# Shaping a nanobody against an Hpt domain

The target was an Hpt domain-containing protein from Eubacteriales. Its site was a mostly helical surface mixing hydrophobic, polar and charged side chains.

Target sequence: MNIKDVYTELGEDTELVLARFGGNASLLERFVRKFEDDPTYGNLMKSLEDKDYPEIERGAHTLKGVAANLGLNRLSKAAAAIVGAVREDKIDKIPEFSEAMSAEYGNVMKCIAGLDTSV

Starting nanobody: DVQLQESGGGSVQAGGSLTLSCTASGLDVSNQLTGWYRQAPGKERELIATILSPRLTYYKDSVQGRFIITRDNTGDNTKSTVTLQMNRLKPEDTAVYYCNTVDDDTNEHTWGQGTRVTVSS

In silico complex, binder last:
């Protein structure tokens, strides 16, 4: 699978994200591969486990921004829901939103793993 | 309305160093894909380094290990500054260097006016 196929499988707008990277598919692929190793998600999950709400807000806000710039809009929106929950003091919503974010992150990682099968 | 201002260009002998800076007016680039392109005489503009986050950076092979892109999101005016530290400069690095940032909503590219770097043999 090439990088365009990854975005298609994710149901994202491939041409829109490529335009952000100047039409450079190799550049986009390099960033997507680096995202696989980015610690933002893991740090956020630890903060969620610790119920450290200031850290949850900071981590979710970072993930929202990084995901948006990589054209991972469903993941970005899921992270944004957590940011909103902390800011609005809707702590009871966070487990539901965290579950949705984790599901989308897993889907993203599965699709990114498909790059390793491209020739 | 929105302008990127490059600074730090100039003339240097081969083996020398320069640091370029990119600061936005009317735009917070702290979370935007921001980077440096260069255009040598008679050549097309080429991407040389770009940054999204501290661990999400790109370097063209010809500058890998010599150039370092960083973003500083601290400061009294809360502006983000993106810098390109250029080490072990070579005559082939001679070019006009442009800062570029991409709006994460509109995909619009914003370009600076360029800063000239001249590397003498």
């Amino acid at each position: 699978m090439n990088i365009k196929d990854v975005y298609t499988e994710l149901g994202e707008d491939t041409e829109l994200v490529l335009a952000r990277f100047g039409g450079n598919a190799s550049l986009l692929e390099r960033f997507v591969r680096k995202f696989e190793d980015d610690p933002t998600y893991g740090n956020l999950m630890k903060s969620l486990e610790d119920k450290d709400y200031p850290e949850i807000e900071r981590g979710a806000h970072t993930l929202k921004g990084v995901a948006a710039n990589l054209g991972l809009n469903r993941l970005s929106k899921a992270a944004a829901a957590i940011v909103g929950a902390v800011r609005e003091d809707k702590i009871d919503k966070i487990p539901e939103f965290s579950e949705a974010m984790s599901a989308e992150y897993g889907n993203v990682m599965k699709c990114i793993a498909g790059l390793d099968t491209s020739v | 309305d929105v302008q990127l201002q490059e600074s730090g260009g100039g003339s240097v002998q081969a083996g020398g160093s320069l640091t370029l800076s990119c600061t936005a007016s009317g735009l917070d680039v702290s979370n935007q894909l921001t980077g440096w392109y260069r255009q040598a005489p008679g050549k097309e503009r080429e991407l040389i380094a770009t940054i999204l986050s501290p661990r999400l950076t790109y370097y063209k092979d010809s500058v890998q290990g010599r150039f370092i892109i960083t973003r500083d999101n601290t400061g009294d005016n809360t502006k983000s500054t993106v810098t390109l530290q250029m080490n072990r400069l070579k005559p082939e690095d001679t070019a006009v260097y442009y800062c570029n940032t991409v709006d994460d909503d509109t995909n619009e590219h914003t370009w600076g006016q360029g800063t000239r770097v001249t590397v003498s043999s």

Nothing was measured in a laboratory: every structure was predicted, and every effect was judged from the computed interface. Numbering is sequential along each chain and follows no antibody scheme.

Initially, the nanobody's CDR2 loop covered target Phe31, CDR1 reached target Asn69, and CDR3 lay against target Arg20. Each round mutated the best nanobody so far, called the reference, and was compared with it. Only mutations from rounds that ranked better were carried forward.

## CDR2 and its neighboring loops

Round 1, L33K+T50A+D104F+N107F, ranked far worse. Binder Leu33 and Thr50 had rested against target Phe31, while binder Asp104 and Asn107 had hydrogen-bonded to target Arg20. The variant could not be placed reliably. A charge beside aromatic rings or the loss of a polar side chain may have hurt, but no mutation could be singled out.

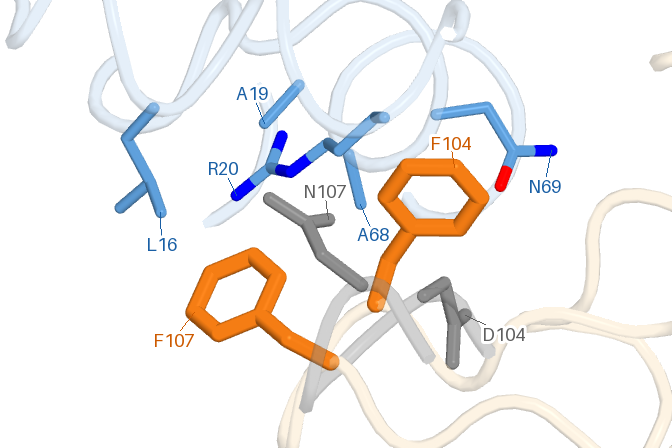
N107F and D104F near target Leu16, Arg20 and Asn69, with old side chains gray, new ones orange and target residues blue. Dashes in these pictures mark polar contacts in a single prediction; only those that persist from model to model count as bonds in the text.

Y59D, in round 2, was predicted to be harmless. Binder Tyr59 in CDR2 had only grazed target Arg30, and aspartate made no lasting contact, suggesting a peripheral position.

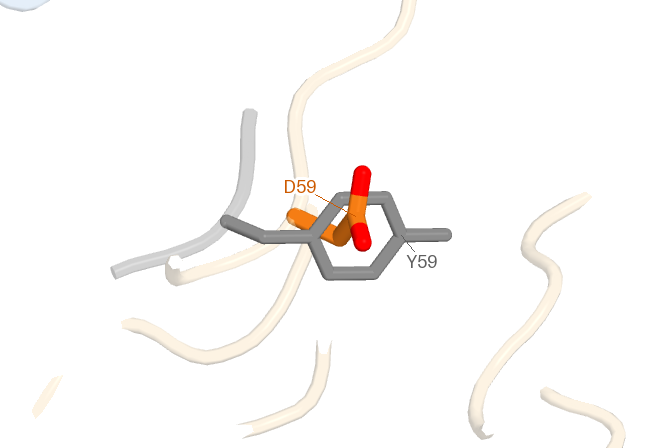
Y59D, with no target residue close enough to draw.

Round 3 tried L56I in CDR2, and the ranking hardly moved. Isoleucine kept leucine's contacts with target Phe31 and Lys34 and also reached target Phe35 and Asp38. Touching more residues brought no evident benefit.

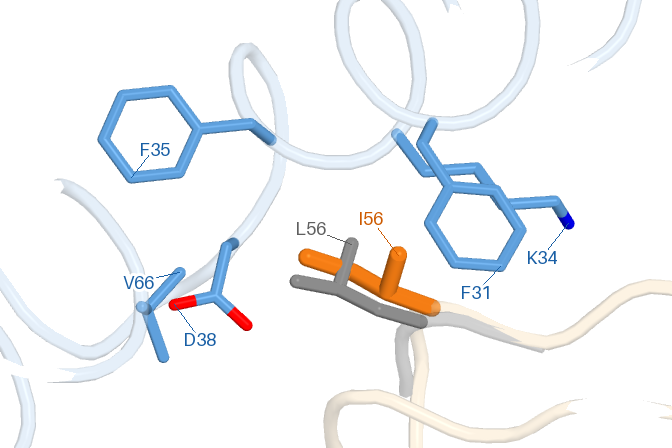
L56I beside target Phe31, Lys34, Phe35 and Asp38.

With D105S in round 4, the calculation showed no preference. Binder Asp105 in CDR3 had no steady partner and serine merely brushed target Arg20, so little seemed to be at stake.

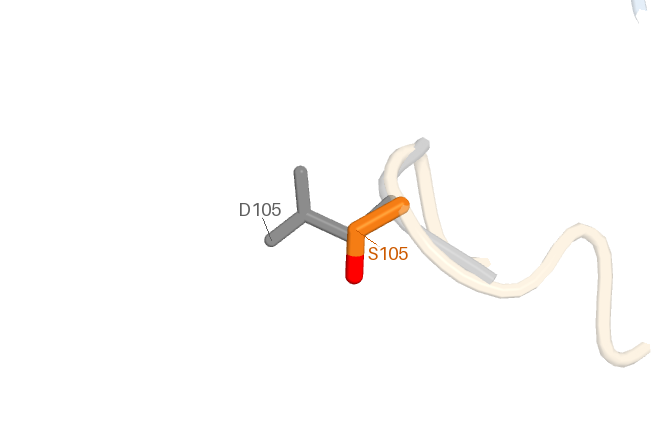
D105S, with no target residue within drawing distance.

In round 5, L52P ranked worse. Binder Leu52 in CDR2 had nestled against target Phe31, Asn69 and Leu70, whereas the variant had no dependable placement. Proline may have reduced hydrophobic coverage or distorted the loop.

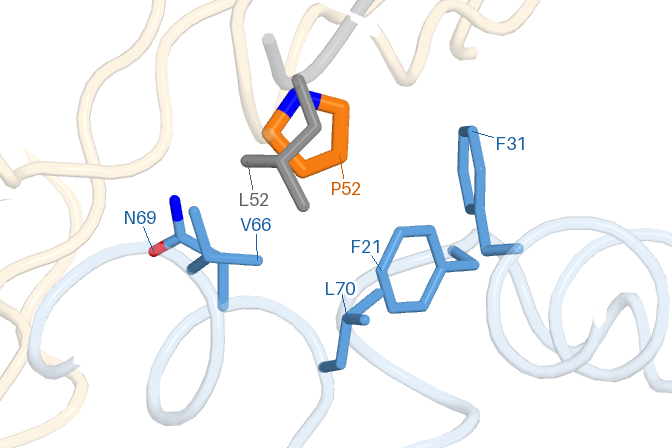
L52P near target Phe31, Asn69 and Leu70.

L52R, in round 6, was strongly disfavored by the calculation. The binding geometry was again uncertain, but a long, charged side chain was probably ill suited to the largely nonpolar patch that leucine had covered.

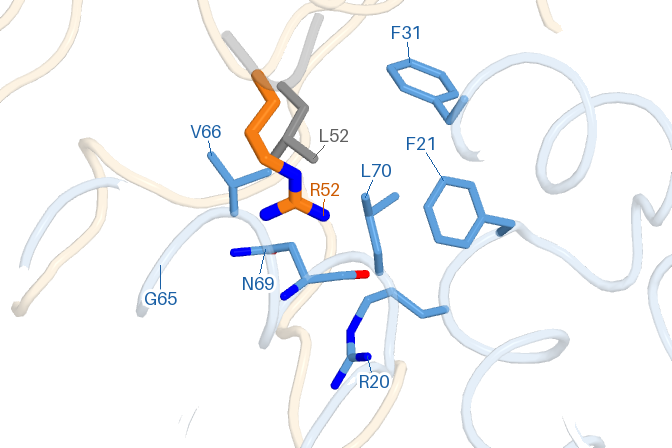
L52R, laid onto the earlier design's pose, near target Phe21, Phe31, Val66 and Leu70.

## Around the hydrophobic patch

Round 7 introduced D104Y in CDR3, which ranked better and became the reference. The backbone hydrogen bond to target Arg20 survived, and tyrosine added packing against target Arg20, Ala68 and Asn69. Its broad ring plausibly covered surface that the short aspartate had left open. Binder Asn31 also gained contacts with target His61 and Gly65.

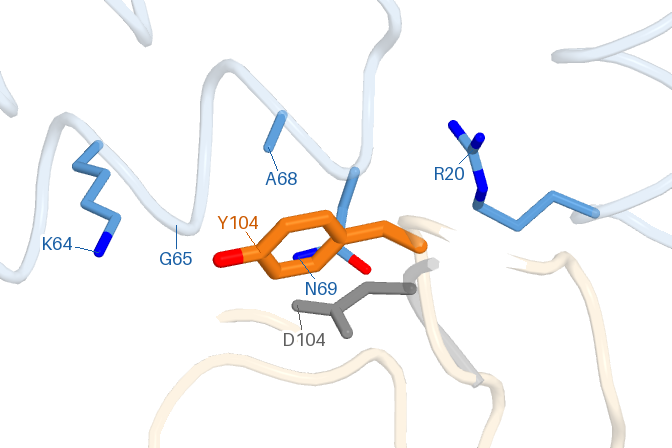
D104Y beside target Arg20, Ala68 and Asn69.

N31P, in round 8, was predicted to be helpful and was kept. This CDR1 position gave up hydrogen bonds to target His61 and now touched target Thr62, retaining its backbone bond to target Asn69. Elsewhere, binder Asp28 gained a salt bridge to target Arg87, and binder Ser53 a hydrogen bond to target Asp38. Proline's restricted backbone may have helped seat the loops.

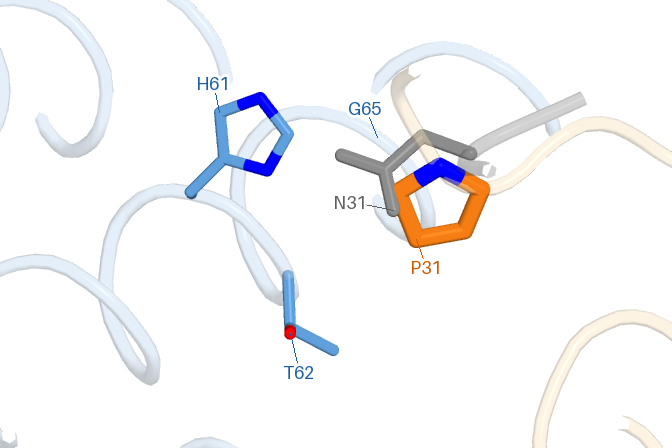
N31P near target His61, Thr62 and Gly65.

Round 9 tested S53K in CDR2, and it ranked worse. Lysine replaced serine's hydrogen bond to target Asp38 with a salt bridge and reached target Val66. However, binder Asp28 lost a hydrogen bond to target His61, and binder Tyr104 left target Gly65. Accommodating the longer side chain may have cost more than the charge pair returned.

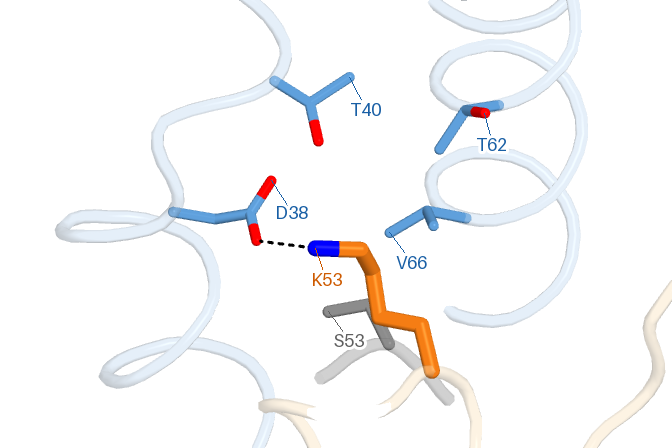
S53K beside target Asp38, Thr62 and Val66.

For Y58T in round 10, the predicted effect was harmful. Both residues at this CDR2 position touched target Leu27, Arg30 and Phe31, so the partners alone did not explain the decline. Threonine presumably covered them less fully than the aromatic ring had.

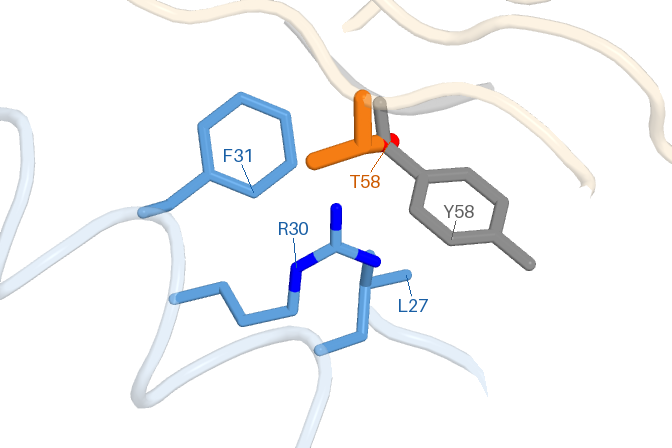
Y58T against target Leu27, Arg30 and Phe31.

H109R, in round 11, was favored by the calculation and entered the reference. Binder His109 in CDR3 had only skimmed target Ala19 and Arg20. Arginine formed a hydrogen bond to the backbone of target Arg20, probably because its greater length brought a donor within reach.

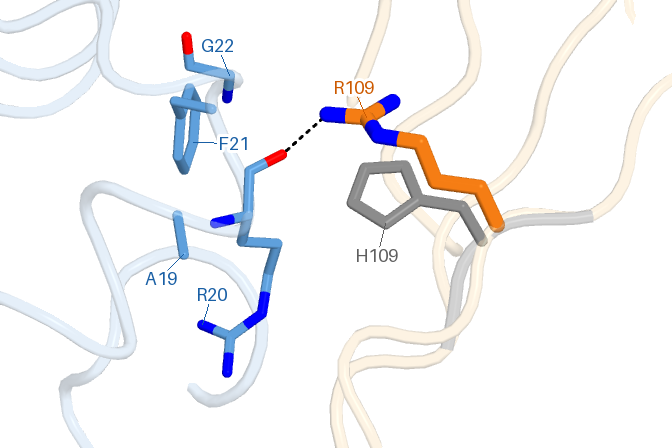
H109R near target Ala19, Arg20, Phe21 and Gly22.

## The aromatic patch and the CDR3 flank

Round 12, L52I, ranked level with the reference and was not retained. Isoleucine met the same target residues as leucine: Phe31, Val66, Asn69 and Leu70. Some packing elsewhere slipped, including binder Tyr104 against target Arg20, but the patch appeared to accept either hydrophobic shape.

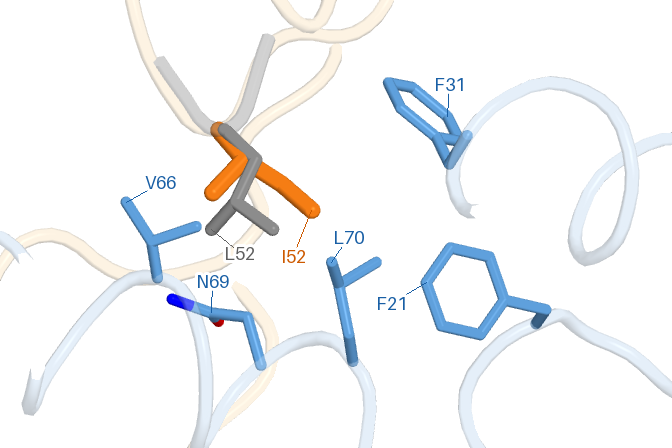
L52I among target Phe31, Val66, Asn69 and Leu70.

Round 13 combined V29I+P31D+L52I+R55H, which ranked better and was carried forward whole. In CDR2, binder Ile52 added target Phe21 to its partners, while binder His55 stayed on target Pro39 but lacked arginine's contact with target Asp38. In CDR1, binder Asp31 preserved the backbone bond to target Asn69, and binder Ile29 made no stable contact. Binder Leu56 gained target Val66, although binder Asp28 lost its links to target His61 and Arg87. Better hydrophobic packing may have contributed, but L52I alone had been neutral, so the credit belonged to the combination.

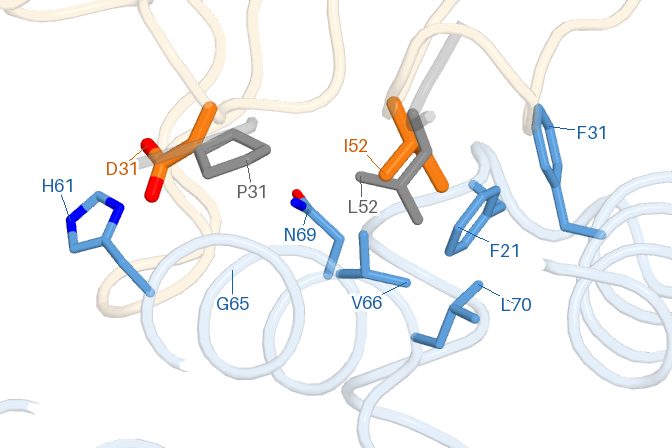
L52I and P31D with target Phe21, Phe31, His61 and Asn69.

In round 14, N107Y ranked far worse. Tyrosine still hydrogen-bonded to target Arg20 and lay against target Leu16, but asparagine's bond to that leucine's backbone was gone. Binder Tyr104 also stopped packing against target Arg20. This part of CDR3 seemed to need a precise polar fit that the bulky ring could not reproduce.

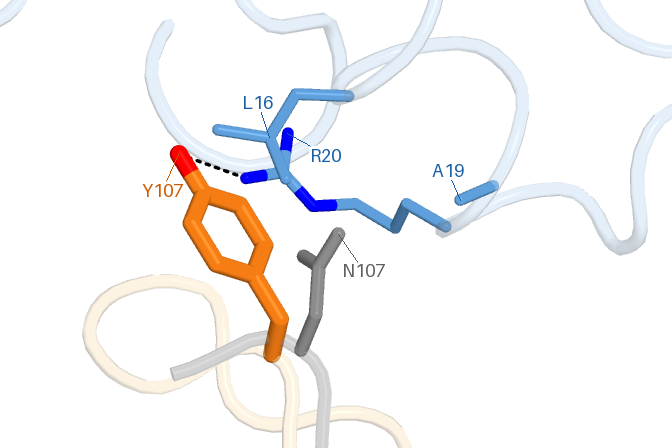
N107Y beside target Leu16, Ala19 and Arg20.

I52S, in round 15, was disfavored. Serine still touched target Phe31 and hydrogen-bonded to target Asn69, but no longer reached target Phe21, Val66 or Leu70. The lost nonpolar contact apparently outweighed both that bond and a new salt bridge from binder Asp31 to target Lys64.

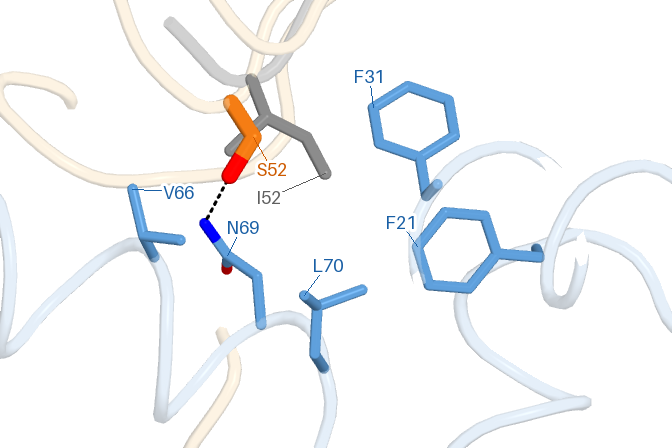
I52S among target Phe21, Phe31, Val66, Asn69 and Leu70.

Round 16 brought L56F, which was predicted to be harmful. Phenylalanine reached target Phe35 and Leu70 while leaving target Val66, and binder Ile52 lost target Phe21 and Leu70. The larger ring may have displaced its neighbor from the patch.

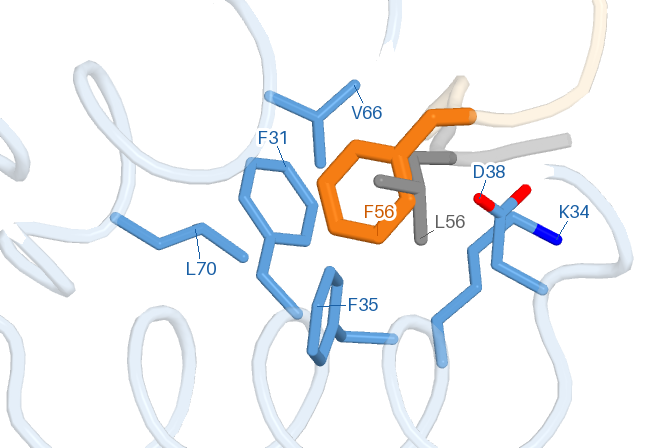
L56F near target Phe31, Phe35, Val66 and Leu70.

Q32L+I52L+Y104D+D105E, in round 17, ranked far below the reference. Binder Leu32 and Glu105 made only glancing contacts, and binder Leu52 fell short of target Phe21. Binder Asp104 kept the backbone bond but lost tyrosine's packing against target Arg20, Ala68 and Asn69. Round 7 made that loss a plausible contributor, though its share was not isolated here.

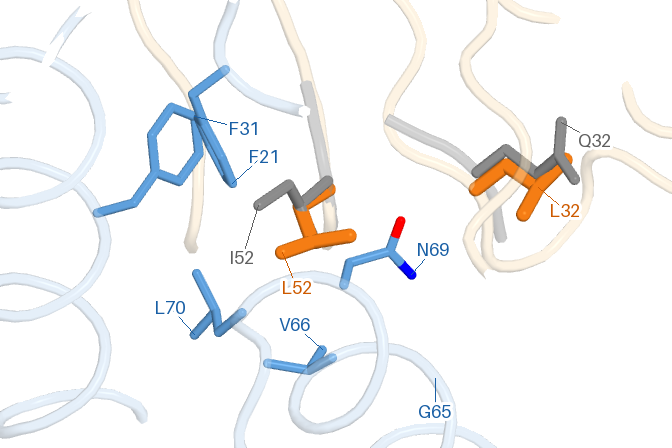
I52L and Q32L with target Phe21, Phe31 and Asn69.

Round 18 tried D31Q+L56G+V102I+N107S, and the calculation strongly disfavored it. Binder Gln31 gained a hydrogen bond to target His61, and binder Ile102 stayed against target Arg20. Binder Gly56, however, scarcely reached target Phe31, and binder Ser107 lacked the hydrogen bonds to target Leu16 and Arg20. Either shortened side chain could have hurt, but the effects were inseparable.

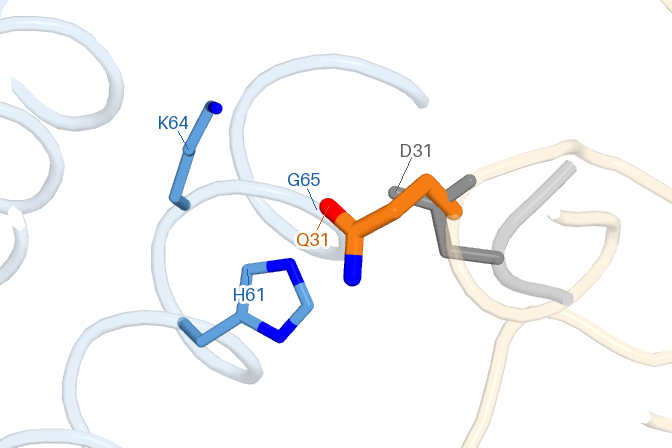
D31Q beside target His61, Lys64 and Gly65.

## The whole interface

The best design came from round 13 and carried V29I+N31D+L52I+R55H+D104Y+H109R relative to the start. It ranked far better than the starting nanobody, and its interface was predicted with confidence.

Final nanobody: DVQLQESGGGSVQAGGSLTLSCTASGLDISDQLTGWYRQAPGKERELIATIISPHLTYYKDSVQGRFIITRDNTGDNTKSTVTLQMNRLKPEDTAVYYCNTVDYDTNERTWGQGTRVTVSS

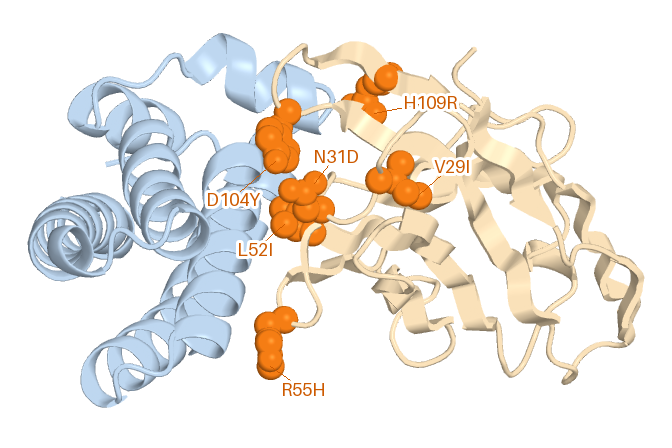
The final complex, with the target pale blue, the binder pale orange and side chains that differ from the start as orange spheres.

Around target Phe31, the predictions favored a hydrophobic CDR2, with leucine or isoleucine at binder positions 52 and 56 and tyrosine at 58. Around target Arg20, they favored binder Tyr104 for broad packing, and binder Asn107 and Arg109 for hydrogen bonds to the target backbone. Binder position 31 held target Asn69 through its own backbone with every side chain tried, while binder positions 59 and 105 appeared to matter little.

The changes to avoid, according to the calculation, were proline, arginine or serine at binder position 52, lysine at 53, phenylalanine at 56, threonine at 58 and tyrosine at 107. Overall, the predictions favored well-sized nonpolar side chains flanked by well-placed hydrogen bonds, and a new salt bridge did not make up for disturbing that fit.